Substitutions in an antibody Fv against a Herbaspirillum anti-anti-sigma factor

A tyrosine in a loop just beyond a helix is the most distinctive residue of this site on the Herbaspirillum anti-anti-sigma regulatory factor. Near it lie an acidic loop and strands bearing both hydrophobic and charged side chains. All structures and binding outcomes here are computed, not measured.

Target sequence: MPLTQSTRDGHLRLLVNGGFTIFQAAEYKPQLLGVIDNADEMLEMDLSGVDEIDTTGLQLLLLMKREAALQYKQLFFNGISPAVQNVIDMLHLQGTFDIQPSIQGLA

Starting antibody: VH: QVQLVQSGAEVKKPGASVKVSCKASGYNVLMRYIHWVRQAPGQGLEWMGRIDVKKGKAKYAPRLQDRVTMTRDTSTSTVYMELSSLRSEDTAVYYCARPSPPTIDADLSLHYWGQGTTVTVSS VL: DVVMTQSPLSLPVTLGQPASISCKSSQSLLHYHGNNYLNWFQQRPGQSPRRLIYKASNRDSGVPDRFSGSGSGTDFTLKISRVEAEDVGVYYCMQSVQYPRTFGQGTRLEIK

Modelled complex:
Amino acid sequence: MPLTQSTRDGHLRLLVNGGFTIFQAAEYKPQLLGVIDNADEMLEMDLSGVDEIDTTGLQLLLLMKREAALQYKQLFFNGISPAVQNVIDMLHLQGTFDIQPSIQGLA
Amino acid sequence: QVQLVQSGAEVKKPGASVKVSCKASGYNVLMRYIHWVRQAPGQGLEWMGRIDVKKGKAKYAPRLQDRVTMTRDTSTSTVYMELSSLRSEDTAVYYCARPSPPTIDADLSLHYWGQGTTVTVSS
Amino acid sequence: DVVMTQSPLSLPVTLGQPASISCKSSQSLLHYHGNNYLNWFQQRPGQSPRRLIYKASNRDSGVPDRFSGSGSGTDFTLKISRVEAEDVGVYYCMQSVQYPRTFGQGTRLEIK
Repeated sequence: MPLTQSTRDGHLRLLVNGGFTIFQAAEYKPQLLGVIDNADEMLEMDLSGVDEIDTTGLQLLLLMKREAALQYKQLFFNGISPAVQNVIDMLHLQGTFDIQPSIQGLA
Repeated sequence: QVQLVQSGAEVKKPGASVKVSCKASGYNVLMRYIHWVRQAPGQGLEWMGRIDVKKGKAKYAPRLQDRVTMTRDTSTSTVYMELSSLRSEDTAVYYCARPSPPTIDADLSLHYWGQGTTVTVSS
Repeated sequence: DVVMTQSPLSLPVTLGQPASISCKSSQSLLHYHGNNYLNWFQQRPGQSPRRLIYKASNRDSGVPDRFSGSGSGTDFTLKISRVEAEDVGVYYCMQSVQYPRTFGQGTRLEIK
């Protein structure tokens, strides 16, 4: 399933699998904003399953981070695929995303 | 500038209830999370609970959850904390507090504090 | 609940000398994303608490740079490099990693 919601340590967790590009953006955006609205101060997003991302997908991640902050909520990125890491590195956005290494990345 | 202005001092008898108000004013008056913290005379700080002003839902300290109710009135930017079945040990200064408006990340903390409301419970 | 333990509870200091306050938590305050959700507050006599430090080491705007926070996990320290008369008051740590929020007992700083 491309977007999966669960709870981890009392926080709403969102797992993303597959593409996160212009082809998913219109469908994903209202779902992701709804998840932020329902979260209770903390929300994590796991991108370890993302196999493709473009600048539209990256802009959607930035929108989510901004929206969470405006709602007084902390969005954490807990897991980064090589595809996501490559785009963040290419655009020099590591500091902006405050990215944690994935469990796979640590191994 | 953000200000949290609380209602005035209260004197109550054991068994009564008290309802303290906290009104937000100033620039960026949108409230989301308002916390309540109390301090008995000569004692430390005790977190009582937090209300989500947008959703009207609260979380309470387990020790107080049976006696505390937090509500809000969005039309006046005011939140309320009501403590029932008062005992002498509820004598304290009651503060409302909130996190900073975020720039990049939420701090999940208590940056702005009201002036405090003294509640005295005596027989 | 996360238990927060401060030491010392009473801290007499000579004006102009450094001061150090310890705060220990019964559970790690380090979130898996790398932030330590430990906060420091100052309460001057007769006033509401004032936040000094959030996320262990971030000083709020308007807080003098003689205040610094450090530590990670379960052990945290608030330092004042040169105590001034206006620093008299009680200092509290608070964890904000989980609910209920919990405070240390307070450290009363006094000028000898």

Numbering runs sequentially along each chain and follows no antibody scheme. At the start, heavy-chain CDR-H1 and CDR-H3 surround target Tyr72, basic antibody residues meet target Asp40 and Glu41, and light-chain CDR-L1 covers target Met42 and Phe76. Each design is built from and compared with the baseline, the best design so far.

We begin with light-chain Tyr32Arg in CDR-L1, where the tyrosine rests against target Glu44 and hydrogen-bonds to it. The variant is expected to roughly equal the baseline in binding and is not kept. Arginine forms salt bridges with target Asp9 and Glu44 but also lies against target Arg8, so attraction and repulsion may cancel.

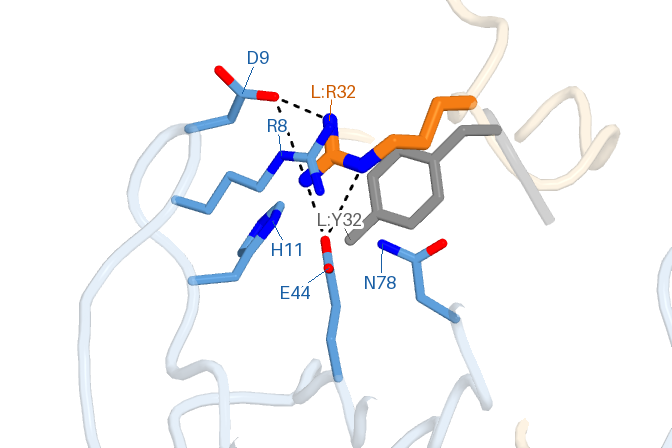
Light-chain Tyr32Arg, with the old side chain gray, the new one orange, and target residues including Arg8, Asp9 and Glu44 blue. Throughout, dashed lines are the polar contacts of just the one model drawn; the discussion ignores those that don't recur across predictions.

Heavy-chain Ser100Asp changes a CDR-H3 serine that only grazes target Tyr72. It is predicted to lower affinity and is dropped. No reliable pose emerges, so contacts cannot explain the loss.

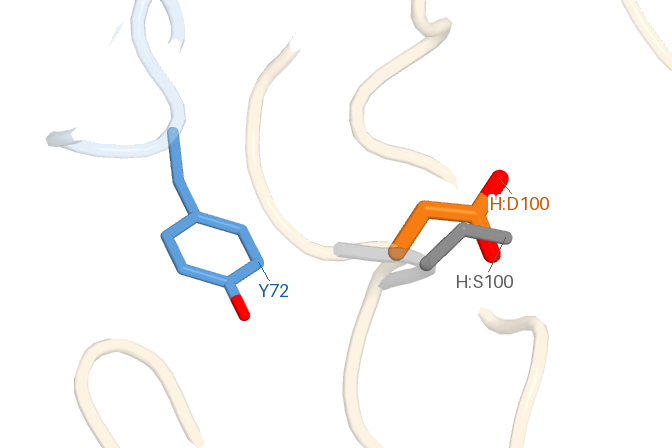
Heavy-chain Ser100Asp, laid onto the earlier pose, near target Tyr72.

Heavy-chain Arg50Tyr replaces the CDR-H2 arginine that forms salt bridges with target Asp40 and Glu41. Modelled affinity decreases, and the baseline stands. The complex cannot be placed with confidence, but a neutral ring is presumably a poor substitute for a positive charge facing carboxylates.

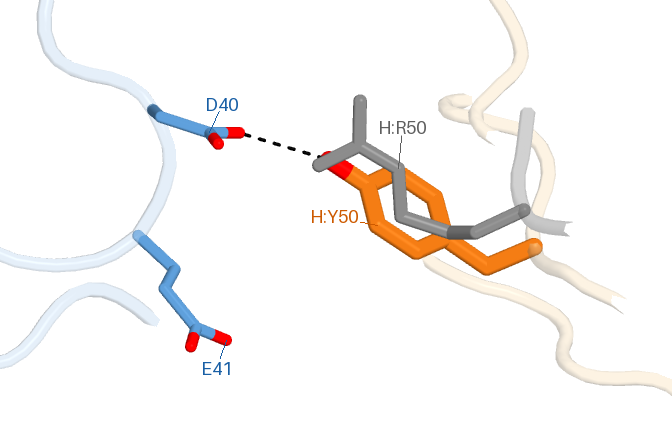
Heavy-chain Arg50Tyr with target Asp40 and Glu41.

Heavy-chain Arg50Leu exchanges the same salt-bridging arginine for an aliphatic side chain. In the prediction, this seems to disfavor complex formation, so arginine stays. The pose is again uncertain, and leucine probably suffers from offering the acids no polar partner.

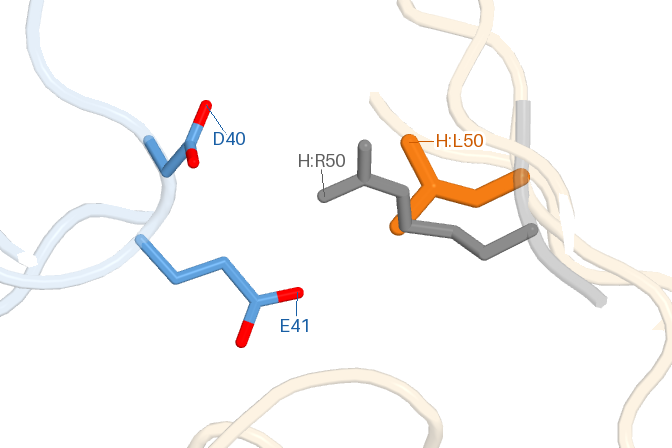
Heavy-chain Arg50Leu with target Asp40 and Glu41.

Light-chain His33Ser shrinks a CDR-L1 residue that leans on target Phe76 and hydrogen-bonds through its backbone to target Gln100. The model expects improved binding, and this design becomes the baseline. Serine keeps the Phe76 contact without the Gln100 bond, while light-chain Tyr32 shifts its packing from target Glu44 to Arg8. A smaller residue may let the loop settle more comfortably.

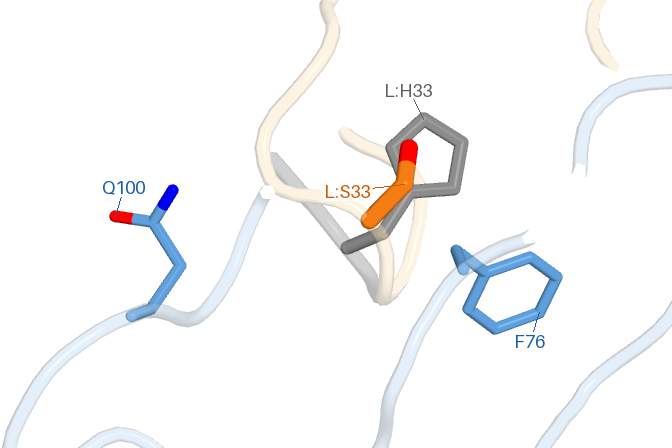
Light-chain His33Ser with target Phe76 and Gln100.

Heavy-chain Arg50Asn puts a neutral amide in place of the arginine paired with target Asp40 and Glu41. The variant is expected to fall short of the baseline and is set aside. Asparagine merely brushes Glu41. New contacts elsewhere, with target Lys65, Gln71 and Asn78, apparently cannot repay the lost salt bridges.

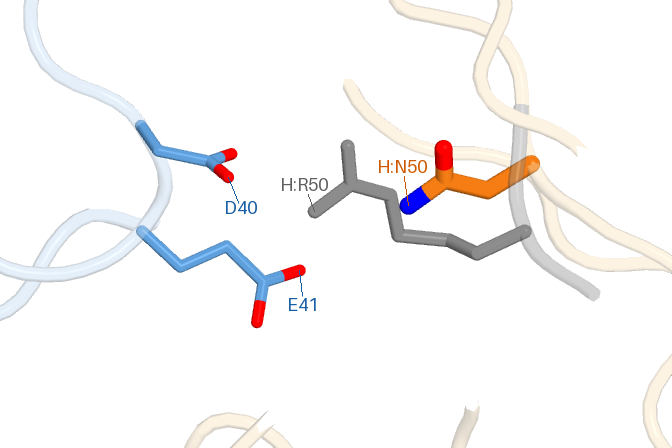
Heavy-chain Arg50Asn with target Asp40 and Glu41.

Heavy-chain Asp105Arg reverses a CDR-H3 charge. The aspartate pairs with target Lys65, touches Gln74 and sits near the like-charged Asp98. The substitution is predicted to roughly preserve affinity and is not adopted. Arginine instead forms a salt bridge with target Asp98, which suggests an even trade of charged partners.

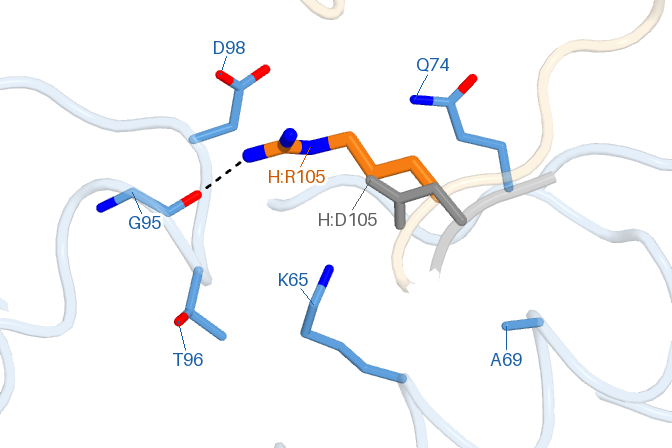
Heavy-chain Asp105Arg among target residues including Lys65, Gln74 and Asp98.

Light-chain Tyr32Arg returns, now beside Ser33, where the tyrosine lies against target Arg8 and Phe76. Computed affinity increases, and the substitution joins the baseline. Arginine keeps those contacts, forms salt bridges with target Asp9 and Glu44, and hydrogen-bonds to the backbone of Arg8. That bond was absent beside light-chain His33, so the smaller neighbor may allow a better placement despite the nearby like charge. Notice that a substitution's value can depend on its background.

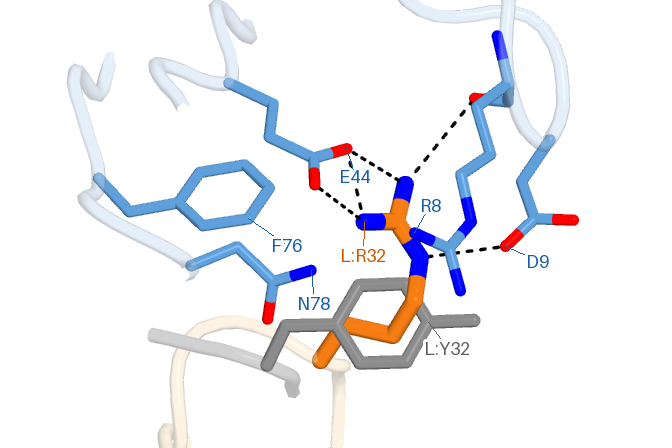
Light-chain Tyr32Arg among target residues including Arg8, Asp9, Glu44 and Phe76.

Heavy-chain Val29Leu and Leu108Gln come together. The CDR-H1 valine grazes target Tyr72, and the CDR-H3 leucine rests on target Glu41 and Met42. The pair seems to leave predicted complex formation about the same, and neither is kept. Leu29 has no stable target contact, while Gln108 touches Glu41 and hydrogen-bonds to the Tyr72 backbone. Heavy-chain Tyr33 gains a bond to the target Glu41 backbone, but heavy-chain Asp105 releases target Gln74, so gains and losses plausibly balance.

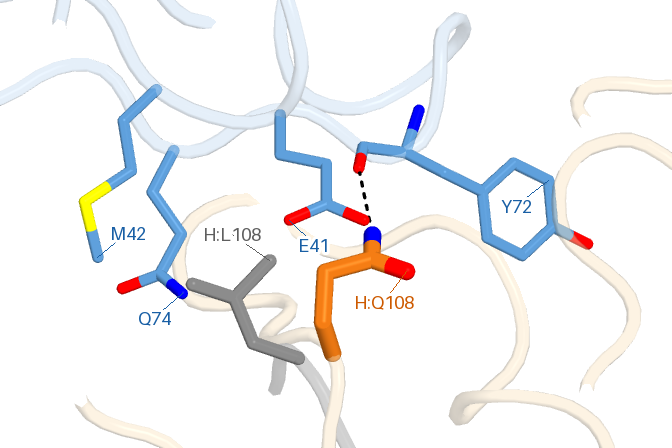
Heavy-chain Leu108Gln with target Glu41, Met42, Tyr72 and Gln74.

Heavy-chain Val29Met and His35Asp alter CDR-H1 residues in light contact with target Tyr72 and Glu41, respectively. The model expects greatly diminished binding, and both are discarded. Neither new residue engages the target steadily. Heavy-chain Tyr33 loses its packing against target Glu41, and heavy-chain Asp105 its salt bridge with target Lys65. A new carboxylate near Glu41 is a reasonable suspect, but the substitutions' effects cannot be separated.

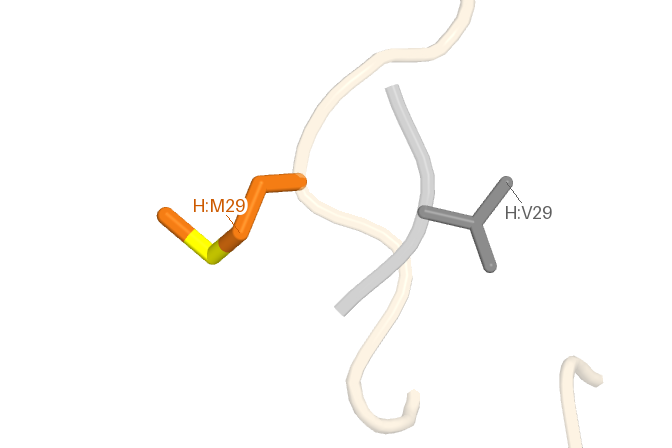
Heavy-chain Val29Met, with the old binder laid onto the new pose and no target residue near enough to draw.

Heavy-chain Arg50Ser places a small hydroxyl side chain where arginine bridges target Asp40 and Glu41. The variant is expected to fall far short of the baseline, which stands. Serine makes no lasting target contact, probably because it lacks both reach and charge.

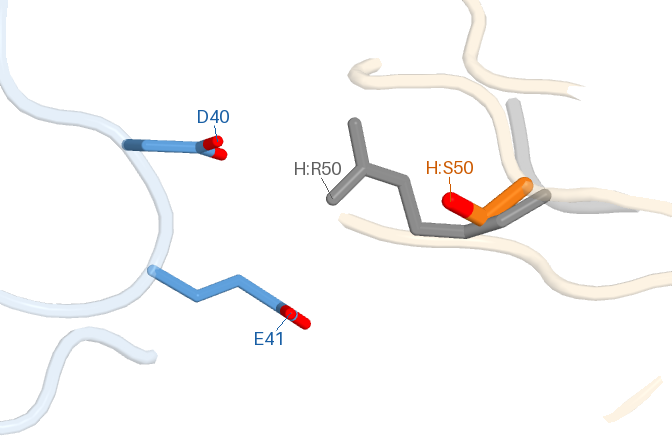
Heavy-chain Arg50Ser with target Asp40 and Glu41.

Heavy-chain Leu30Asp changes a CDR-H1 residue whose backbone hydrogen-bonds to target Tyr72. It is predicted to be roughly affinity-preserving and is not carried forward. Aspartate only skims Tyr72, suggesting that the bond contributes little.

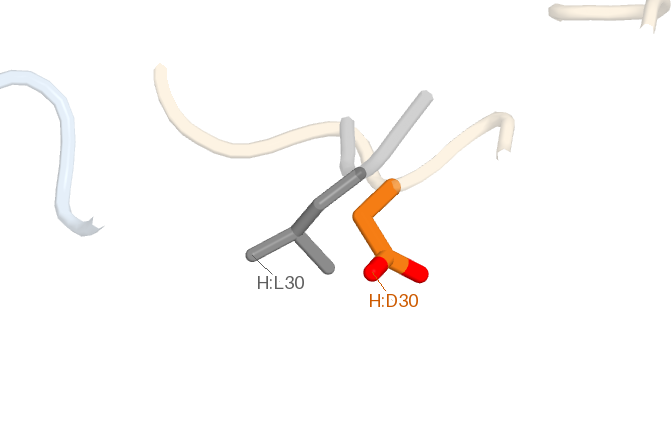
Heavy-chain Leu30Asp, with no target residue near enough to draw.

Heavy-chain Leu30Asn puts an amide at the same Tyr72-bonded position. Modelled affinity about matches the baseline, and leucine remains. Asparagine also just skims target Tyr72, so charge seems unimportant here.

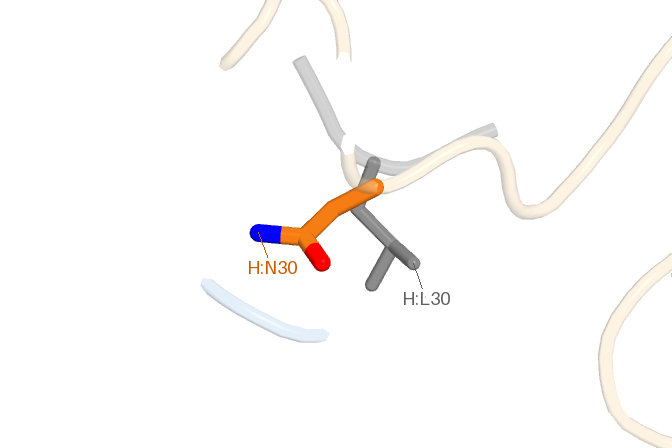
Heavy-chain Leu30Asn, with no target residue near enough to draw.

Heavy-chain Ala106Val and Leu108Asn both lie in CDR-H3, where the alanine contacts target Tyr72 and Lys73 and the leucine contacts target Glu41 and Met42. Together they seem to favor complex formation in the model, and both enter the baseline. Valine extends the alanine's contacts to target Ala69 and Gln74, while asparagine touches the target only lightly. Heavy-chain Tyr33 gains hydrogen bonds to target Asp40 and the Glu41 backbone, and heavy-chain Arg50 settles against Glu41, although heavy-chain Asp105 lets go of target Lys65 and Gln74. Fuller packing and a closer fit to the acidic loop may explain the gain, but neither substitution can be credited alone.

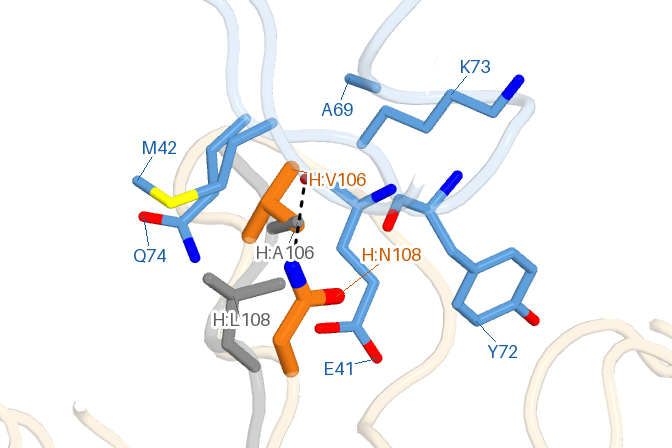
Heavy-chain Ala106Val and Leu108Asn with target Glu41, Met42, Ala69, Tyr72, Lys73 and Gln74.

Heavy-chain Leu30Asp is repeated on this baseline, where leucine both rests against target Tyr72 and bonds to it through the backbone. The model expects essentially unaltered binding, so leucine stays. Aspartate again makes only glancing contact, supporting the view that this position is tolerant.

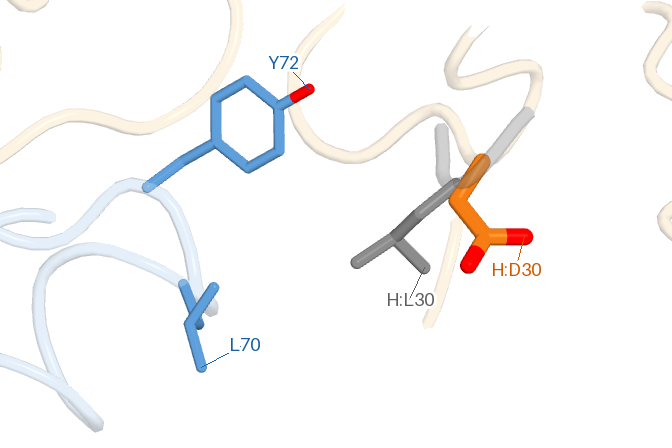
Heavy-chain Leu30Asp with target Leu70 and Tyr72.

Light-chain Arg101Glu reverses the charge of a CDR-L3 residue that forms a salt bridge with target Glu41. The variant is expected to bind far more weakly than the baseline and is dropped. Its pose is unresolved, but the likely cause is that attraction turns into repulsion.

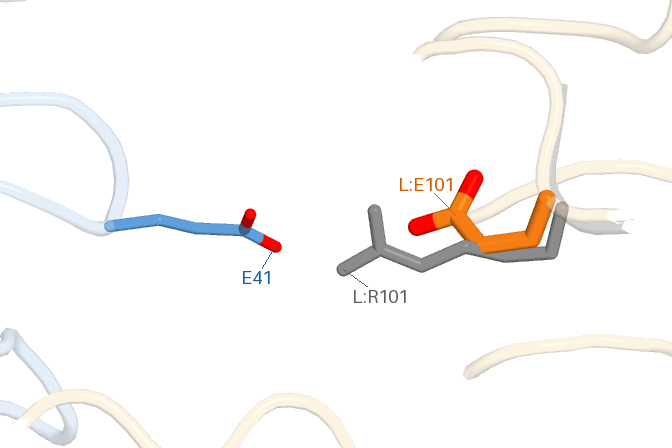
Light-chain Arg101Glu, laid onto the earlier pose, near target Glu41.

Heavy-chain Arg32Asp replaces a CDR-H1 arginine lying against target Tyr72, close to the like-charged Lys73. It is predicted to lower affinity and is not kept. Aspartate still contacts Tyr72, and heavy-chain Met31 gains packing nearby. However, hydrogen bonds from heavy-chain Leu30 to target Tyr72 and from heavy-chain Tyr33 to target Asp40 disappear, as does the light-chain Arg101 salt bridge. Relieving a local repulsion appears to unsettle the wider interface.

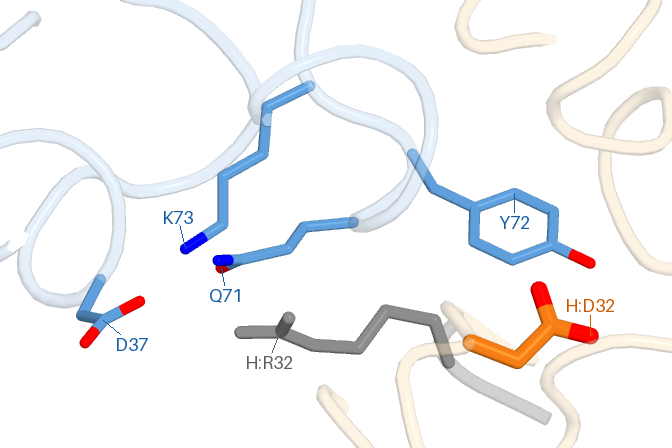
Heavy-chain Arg32Asp with target Asp37, Gln71, Tyr72 and Lys73.

The best design overall carries light-chain Tyr32Arg and His33Ser with heavy-chain Ala106Val and Leu108Asn. It is predicted to bind far better than the start, with moderate confidence in the modelled interface.

Its sequence: VH: QVQLVQSGAEVKKPGASVKVSCKASGYNVLMRYIHWVRQAPGQGLEWMGRIDVKKGKAKYAPRLQDRVTMTRDTSTSTVYMELSSLRSEDTAVYYCARPSPPTIDVDNSLHYWGQGTTVTVSS VL: DVVMTQSPLSLPVTLGQPASISCKSSQSLLHRSGNNYLNWFQQRPGQSPRRLIYKASNRDSGVPDRFSGSGSGTDFTLKISRVEAEDVGVYYCMQSVQYPRTFGQGTRLEIK

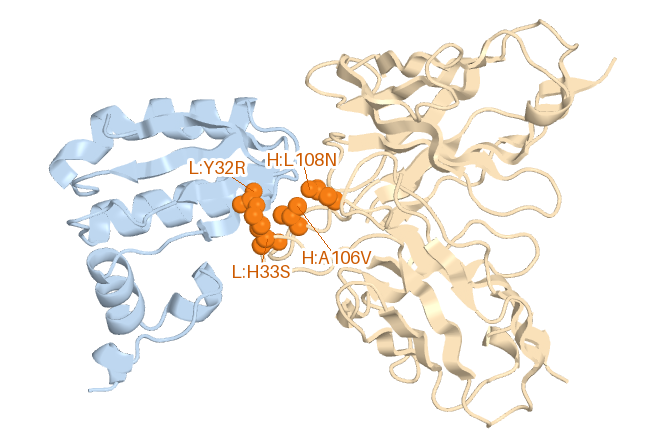
The whole final complex, with the target pale blue, the antibody pale orange, and side chains that differ from the start as orange spheres.

The predictions favor, above all, positive charge facing target Asp40 and Glu41. Heavy-chain Arg50 and light-chain Arg101 supply it, and every replacement tried for either lowers predicted binding. Heavy-chain Lys59 and Tyr33 and light-chain Tyr99 also meet this loop, though they are never varied.

Around target Tyr72, the predictions favor keeping heavy-chain Arg32, with compact nonpolar packing from heavy-chain Pro99, Pro102 and Val106, the last tested only together with Asn108. On the light chain, they favor a small residue at position 33 against target Phe76, beside an arginine at 32 that reaches target Asp9 and Glu44. Heavy-chain positions 30 and 105 tolerate the changes tried. The changes to avoid are neutral residues at heavy-chain 50, glutamate at light-chain 101, aspartate at heavy-chain 32 or 100, and the heavy-chain combination of Met29 and Asp35.